The target was a bacterial lasso peptide biosynthesis B2 protein, with the sequence: MSTLPGQPHSRLRRIRNFLGRPWADKWLFVQAYLLLGVTRLAINTMPFPRLARYFGSRMVETPEDAPVEHLRQARRVAWAIRRASPYTPWNSNCFPQALTAKILLRRRRIPSTLYLGSAIKKDEQILESHAWLRCGSLYVTGGNGRQHFAVLAAFGDDVSDSRTGM

The starting design was an 85-residue minibinder: MSKKEKDELEDLIEIIELFKKLLKQGKIKKKMPKKDYKRLKKAFKKFDKHMKKNGRSYEDFDEESYELLDEVIDAMLYVQFRNFQ

This is the structural model for those sequences.
Amino acid sequence: MSTLPGQPHSRLRRIRNFLGRPWADKWLFVQAYLLLGVTRLAINTMPFPRLARYFGSRMVETPEDAPVEHLRQARRVAWAIRRASPYTPWNSNCFPQALTAKILLRRRRIPSTLYLGSAIKKDEQILESHAWLRCGSLYVTGGNGRQHFAVLAAFGDDVSDSRTGM
Amino acid sequence: MSKKEKDELEDLIEIIELFKKLLKQGKIKKKMPKKDYKRLKKAFKKFDKHMKKNGRSYEDFDEESYELLDEVIDAMLYVQFRNFQ
Repeated sequence: MSTLPGQPHSRLRRIRNFLGRPWADKWLFVQAYLLLGVTRLAINTMPFPRLARYFGSRMVETPEDAPVEHLRQARRVAWAIRRASPYTPWNSNCFPQALTAKILLRRRRIPSTLYLGSAIKKDEQILESHAWLRCGSLYVTGGNGRQHFAVLAAFGDDVSDSRTGM
Repeated sequence: MSKKEKDELEDLIEIIELFKKLLKQGKIKKKMPKKDYKRLKKAFKKFDKHMKKNGRSYEDFDEESYELLDEVIDAMLYVQFRNFQ
């Protein structure tokens, strides 16, 4: 009767860890899903000065180095937004994604920089606009293709001295 | 500055010129507050006048050029931010 792969104590530990991990990820997914809606609504209804209070400080960019724990949380936020955005019934494109990431990271006291940029679609005389968000060296949202966009504005969080000694 | 940063400035200027052209052609959202439109036109005129005086070279991009550029960008954002995808 030793056909089961695990010991009873290690099985309980694995079950407890499994339950905690899926629940935490599901909660973050739900938060991202709802915030994509809230931020889309805010973008559509608020004047720019009021909305920009949620972006960060104008012309401030956060450092590219960041604590490992900040990057770990930023990756979880990136995952949640990436998994939630295709399934919303509202437009969850780059701007609500970047703003959602800003909100989730700010609630965790993790500094980030939101970028607004534009590019020319040269064959069509069309102005494309893009928003993305960076935490340390990680592009949490909108990182793919960002280098083709000229930065119009950056909005960063004030960085604490917790990064001294780098 | 890196070469990429210089290229980004050049791209930014091209973007501003295309935005100005599109605005003139009526291809920008027409439902904008009158004060935001006036601010935008004023910022463009100031920037264009200064750049014309300075020969439009990035090597000659002085502090006033950067300040006027920032005014143009701010005015554009007040009008255009909902177009960011």

The site combined target strands spanning L116 to A131 and A150 to L152 with helices bearing I43, F48 and F95. Binder helix 1 initially lay against the strands, while helix 3 reached from them to the helical side. All structures and binding effects described here were computed, and none was measured.

Once I15V and D70V were introduced, the binder was predicted to hold the target more loosely. In helix 1, I15 had rested against target S118, A119, I120 and L127, whereas the shorter valine reached only S118 and I120. Position 70 in helix 3 grazed target R58 and M59 either way. Reduced packing was a plausible cause, although the mutations were not separated.

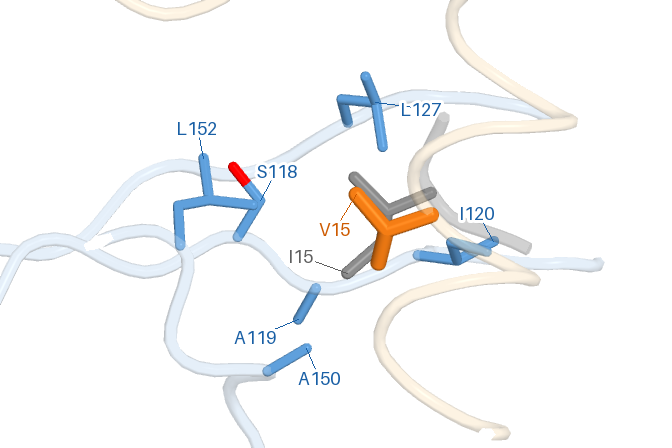
Binder I15V near target S118, A119, I120 and L127, with the old side chain in gray, the new one in orange and target residues in blue. Dashes in these pictures mark polar contacts in a single prediction; the text goes by what most predictions agree on, which may be fewer bonds.

With E14G and I15N installed, the modelled binder was inferior to the starting design. Glycine lost a faint contact with target I120 and K122, and the polar asparagine left the isoleucine's site for target A150 as the pose shifted. Both lost hydrophobic packing and glycine's tendency to weaken helices may have contributed.

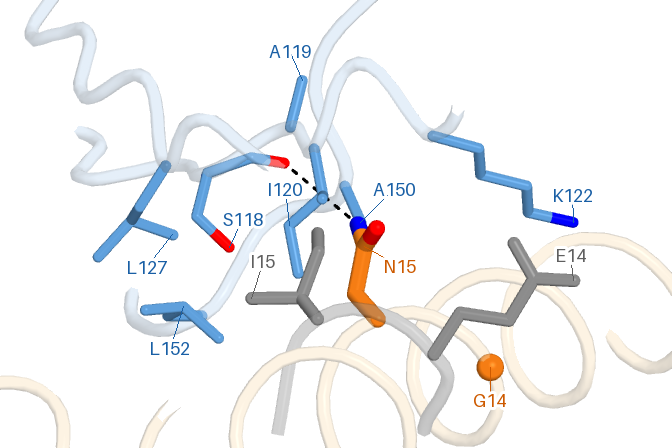
Binder I15N and E14G near target I120, K122, L127 and A150.

Modelling L77H and F81Q in helix 3 suggested much poorer binding. Histidine kept the leucine's contacts with target F48 and L116 and added L152. Glutamine hydrogen-bonded to the target backbone at I43, M46 and F48 but lost the phenylalanine's packing against L51 and F95. The new bonds apparently did not repay the cost of placing two polar groups on a hydrophobic surface.

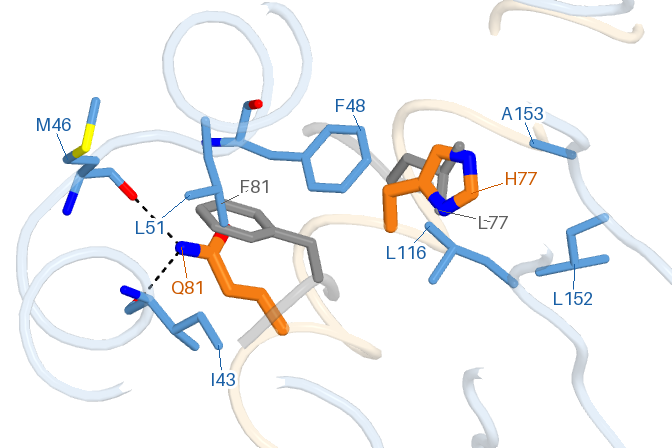
Binder F81Q and L77H near target I43, M46, F48 and L116.

The predicted affinity conferred by F19Y, Y78H and F81L fell far below that of the running best, still the starting design. Position 19 stayed on target L127, but position 78 lost target P49 and position 81 lost target L51. The two smaller side chains may have covered the helical side less fully.

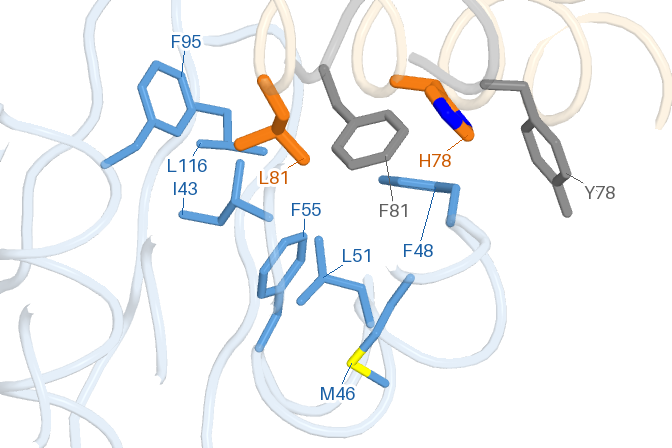
Binder F81L and Y78H near target F48, L51 and F95.

Once L77K, R82K and F84W were in place, the binder was expected to bind far more loosely. K77 lost target L116 and brought a positive charge near target R58. K82 retained none of the arginine's hydrogen bonds to the target backbone at I43, N44 and M46, while W84 exchanged target L116 for A131. Either lysine could have accounted for much of the loss.

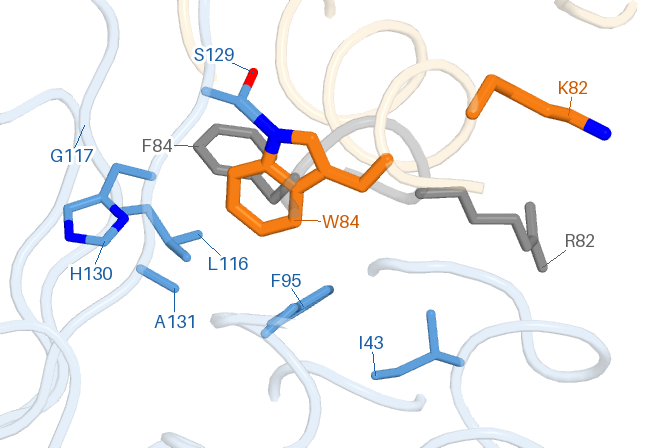
Binder F84W and R82K near target I43, F95, S129 and H130.

With K21A, L22Y and F81V installed, the design was a weaker binder in the prediction. A21 gave up a marginal contact with target Q125, and Y22 settled along target Q125, I126 and L127. Valine at 81 no longer reached target L51, and binder I15 and F84 each lost packing, which may have outweighed the gains.

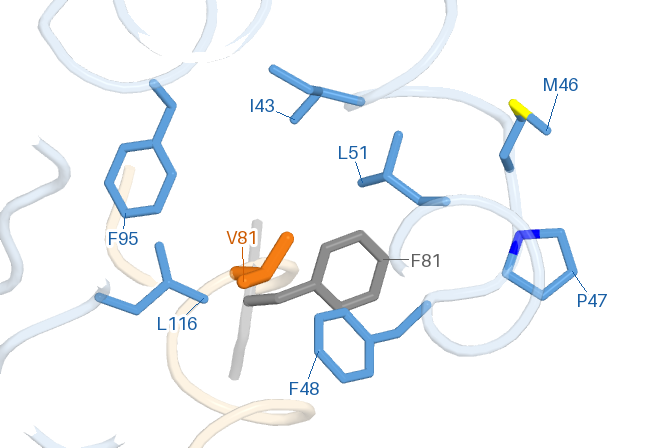
Binder F81V near target F48, L51 and F95.

Modelling L12K and L18F in helix 1 suggested better binding, and this variant became the running best. F18 kept the leucine's contacts with target I120, Q125 and L127 and added I126. K12 still lay against target L152, presumably through its aliphatic stem. Binder I15 also gained target A150 and L152, and binder K21 hydrogen-bonded to target Q125. Broader coverage of the strands was a likely explanation.

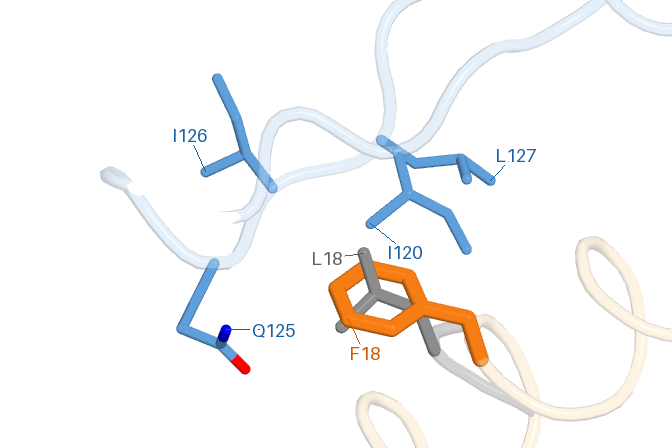
Binder L18F near target I120, Q125, I126 and L127.

The computed affinity conferred by E14R and K21Y roughly equalled that of the running best, which was retained. Position 14 leaned on target I120 with either charge. Tyrosine only brushed target Q125, so the hydrogen bond that the lysine had made there seemed dispensable.

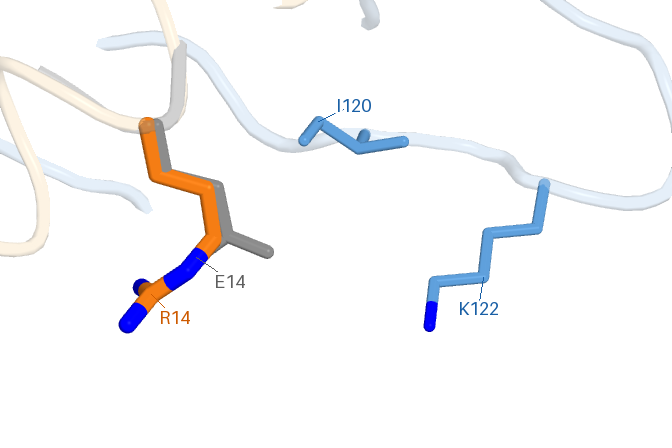
Binder E14R near target I120 and K122.

Once M76H, L77F and Y78Q were introduced into helix 3, the binder was predicted to bind more tightly, and all three were carried forward. H76 hydrogen-bonded to target S118, whereas methionine had scarcely met the target. F77 extended the leucine's footprint from target F48 and L116 to G117, S129 and L152. Q78 traded contact with target P49 for packing against F48 and a hydrogen bond to its backbone. A larger hydrophobic anchor flanked by polar partners appeared to suit the site, though no single mutation could be credited. The pose also shifted: in this design binder F81 lay against target F95, L116 and S129 to A131, and binder F84 had no lasting contact.

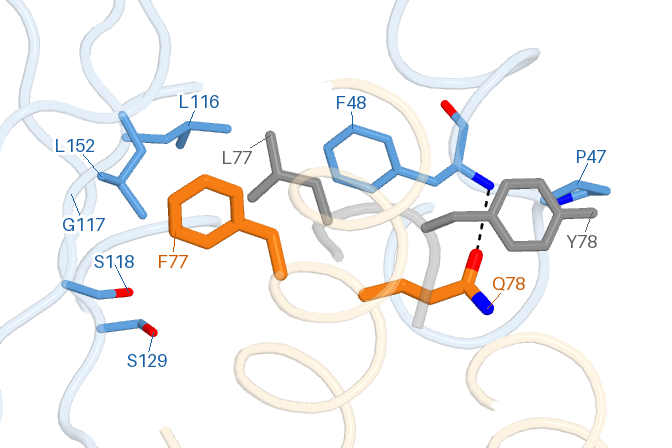
Binder L77F and Y78Q near target F48, L116, G117, S129 and L152.

With H76T and Q78M installed, the modelled binder was inferior to the new running best. Threonine lost the hydrogen bond to target S118, and methionine touched target F48 without bonding to its backbone. This suggested that at least one of those bonds mattered.

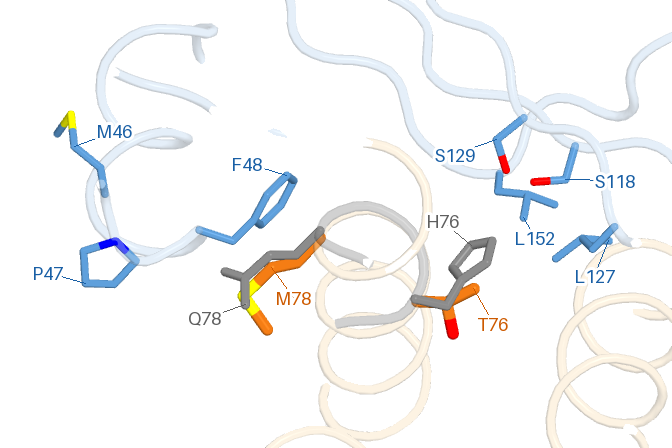
Binder Q78M and H76T near target F48, S118 and L127.

Modelling K6R and Q80M suggested essentially unchanged binding, and neither was kept. Position 6 stayed clear of the target. In helix 3, Q80 had hydrogen-bonded to target S129 and the L127 backbone; methionine instead lay along L127, E128 and S129, perhaps an even exchange of polar bonds for packing.

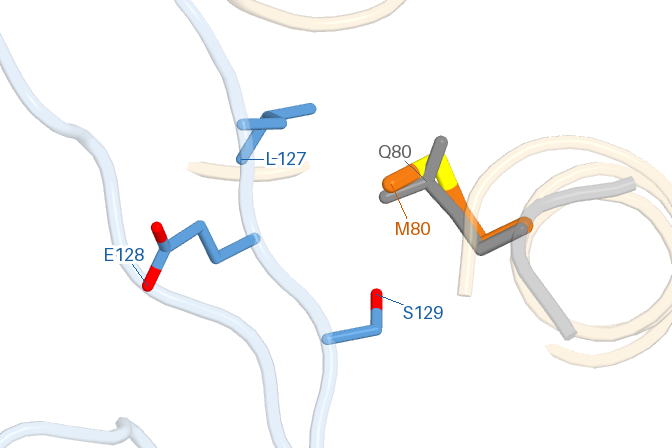
Binder Q80M near target L127, E128 and S129.

The predicted affinity conferred by H76K and F77K trailed that of the running best by a wide margin. K76 preserved the bond to target S118, but of the ring's partners K77 kept only target F48, and binder F81 lost contacts too. Together with the earlier L77K variant, this pointed to a poor fit for a charged side chain at position 77.

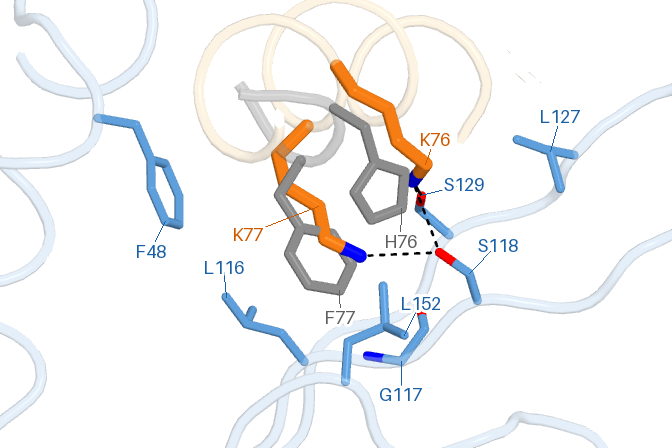
Binder F77K and H76K near target F48, L116, S118 and L152.

Once E14M and R39Y were in place, the binder was expected to bind about as before, and the running best stood. Methionine rested on target I120 as glutamate had. Y39 gave helix 2 a new contact with target P49, without evident benefit.

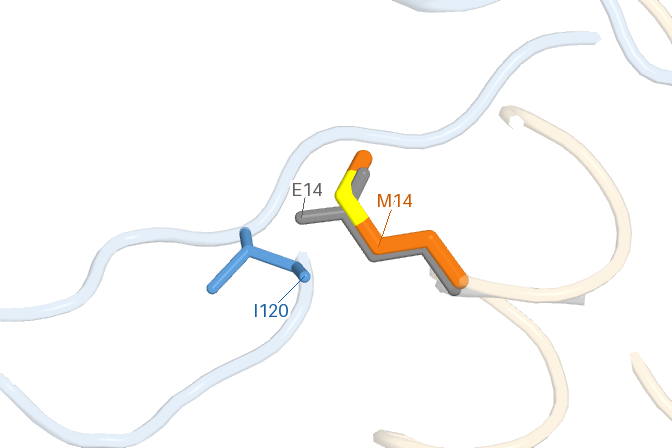
Binder E14M beside target I120.

With D11E, F81R and F84I installed, the design was computed to be a poorer binder. Position 11 remained on target A150. R81 left the patch around target F95 to hydrogen-bond with the I43 and M46 backbone, and I84 moved onto that patch. Binder H76 lost its bond to target S118 and binder F77 lost target G117 and S129, so the rearrangement may have unseated helix 3.

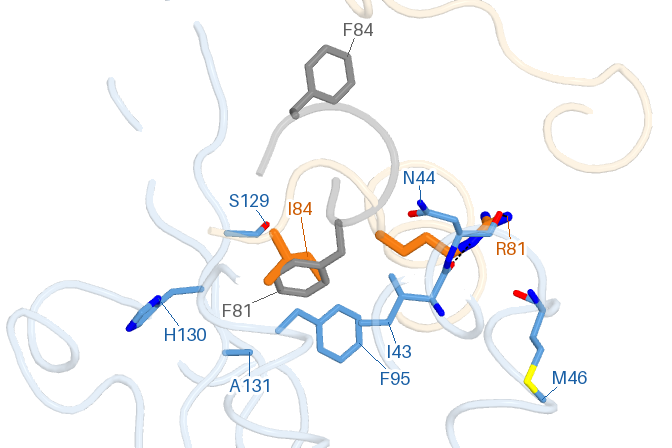
Binder F81R and F84I near target I43, M46, F95 and H130.

Modelling R39N, Q80M and F81R suggested little change in binding, and the variant was not carried forward. Position 39 made no stable contact, and M80 again lay along target L127 to S129. R81 gave up the ring's packing for contact with target I43 and a bond to the M46 backbone, while binder R82 lost its hold on target I43. In this setting, backbone bonding apparently could stand in for the ring.

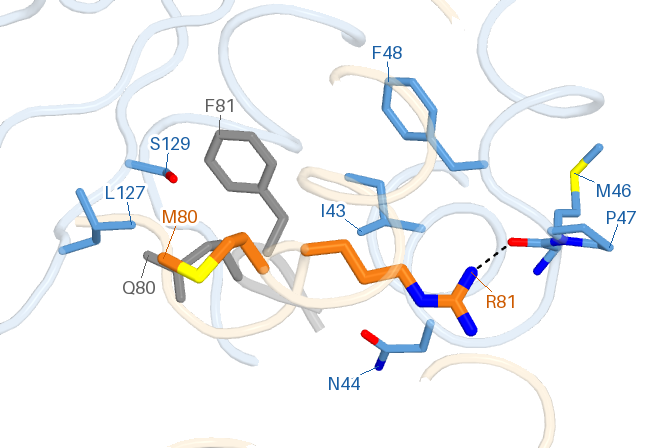
Binder F81R and Q80M near target I43, M46, L127 and S129.

The expected affinity conferred by P33S, F81R and F84I trailed that of the running best. Loop position 33 remained off the interface. R81 again bonded to the backbone of target I43 and M46, and I84 occupied the target F95 patch, while binder H76 and F77 lost target S118 and G117, respectively. Since F81R had been tolerated alongside F84, the likelier liability was F84I or its pairing with the arginine.

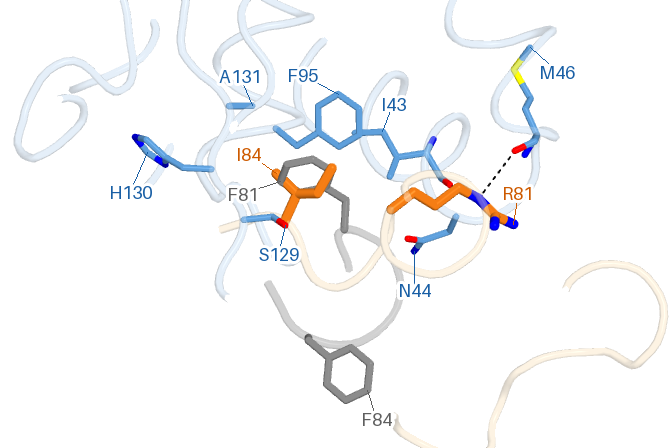
Binder F81R and F84I near target I43, M46, F95, S129 and A131.

The best design overall carried L12K, L18F, M76H, L77F and Y78Q, and was predicted to bind far better than the start, with a confidently modelled interface. Its sequence was: MSKKEKDELEDKIEIIEFFKKLLKQGKIKKKMPKKDYKRLKKAFKKFDKHMKKNGRSYEDFDEESYELLDEVIDAHFQVQFRNFQ

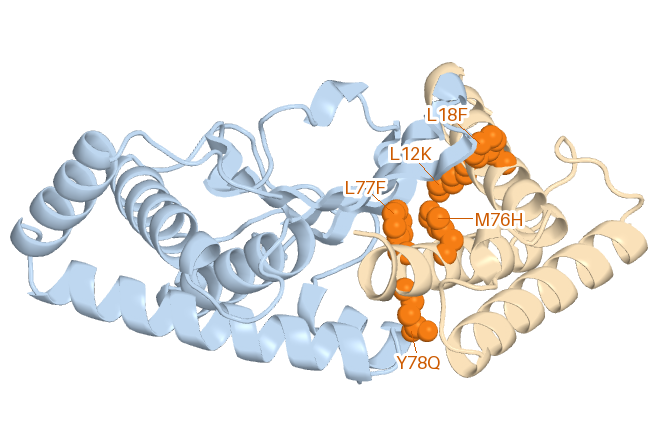
The final complex, with the target in pale blue, the binder in pale orange and side chains that differ from the start as orange spheres.

Taken together, the predictions favored bulky hydrophobic residues on binder helix 1, notably I15 and F18, against target I120 and L127. On helix 3 they favored an aromatic ring at 77 spanning target F48, L116 and L152, flanked by hydrogen-bonding side chains at 76 and 78 for target S118 and the F48 backbone. The best design also kept R82 bonded to the target backbone around I43, F81 against target F95, and D70 and D74 in salt bridges with target R58. Binder positions 14, 39 and 80 appeared permissive.

The predictions disfavored variants with a smaller or polar residue at 15, lysine or histidine at 77, or lysine at 82. Variants with glutamine, leucine or valine at 81 also fared poorly, and arginine there was tolerated only when F84 was kept. Because every variant combined mutations, these single-position preferences remained inferences.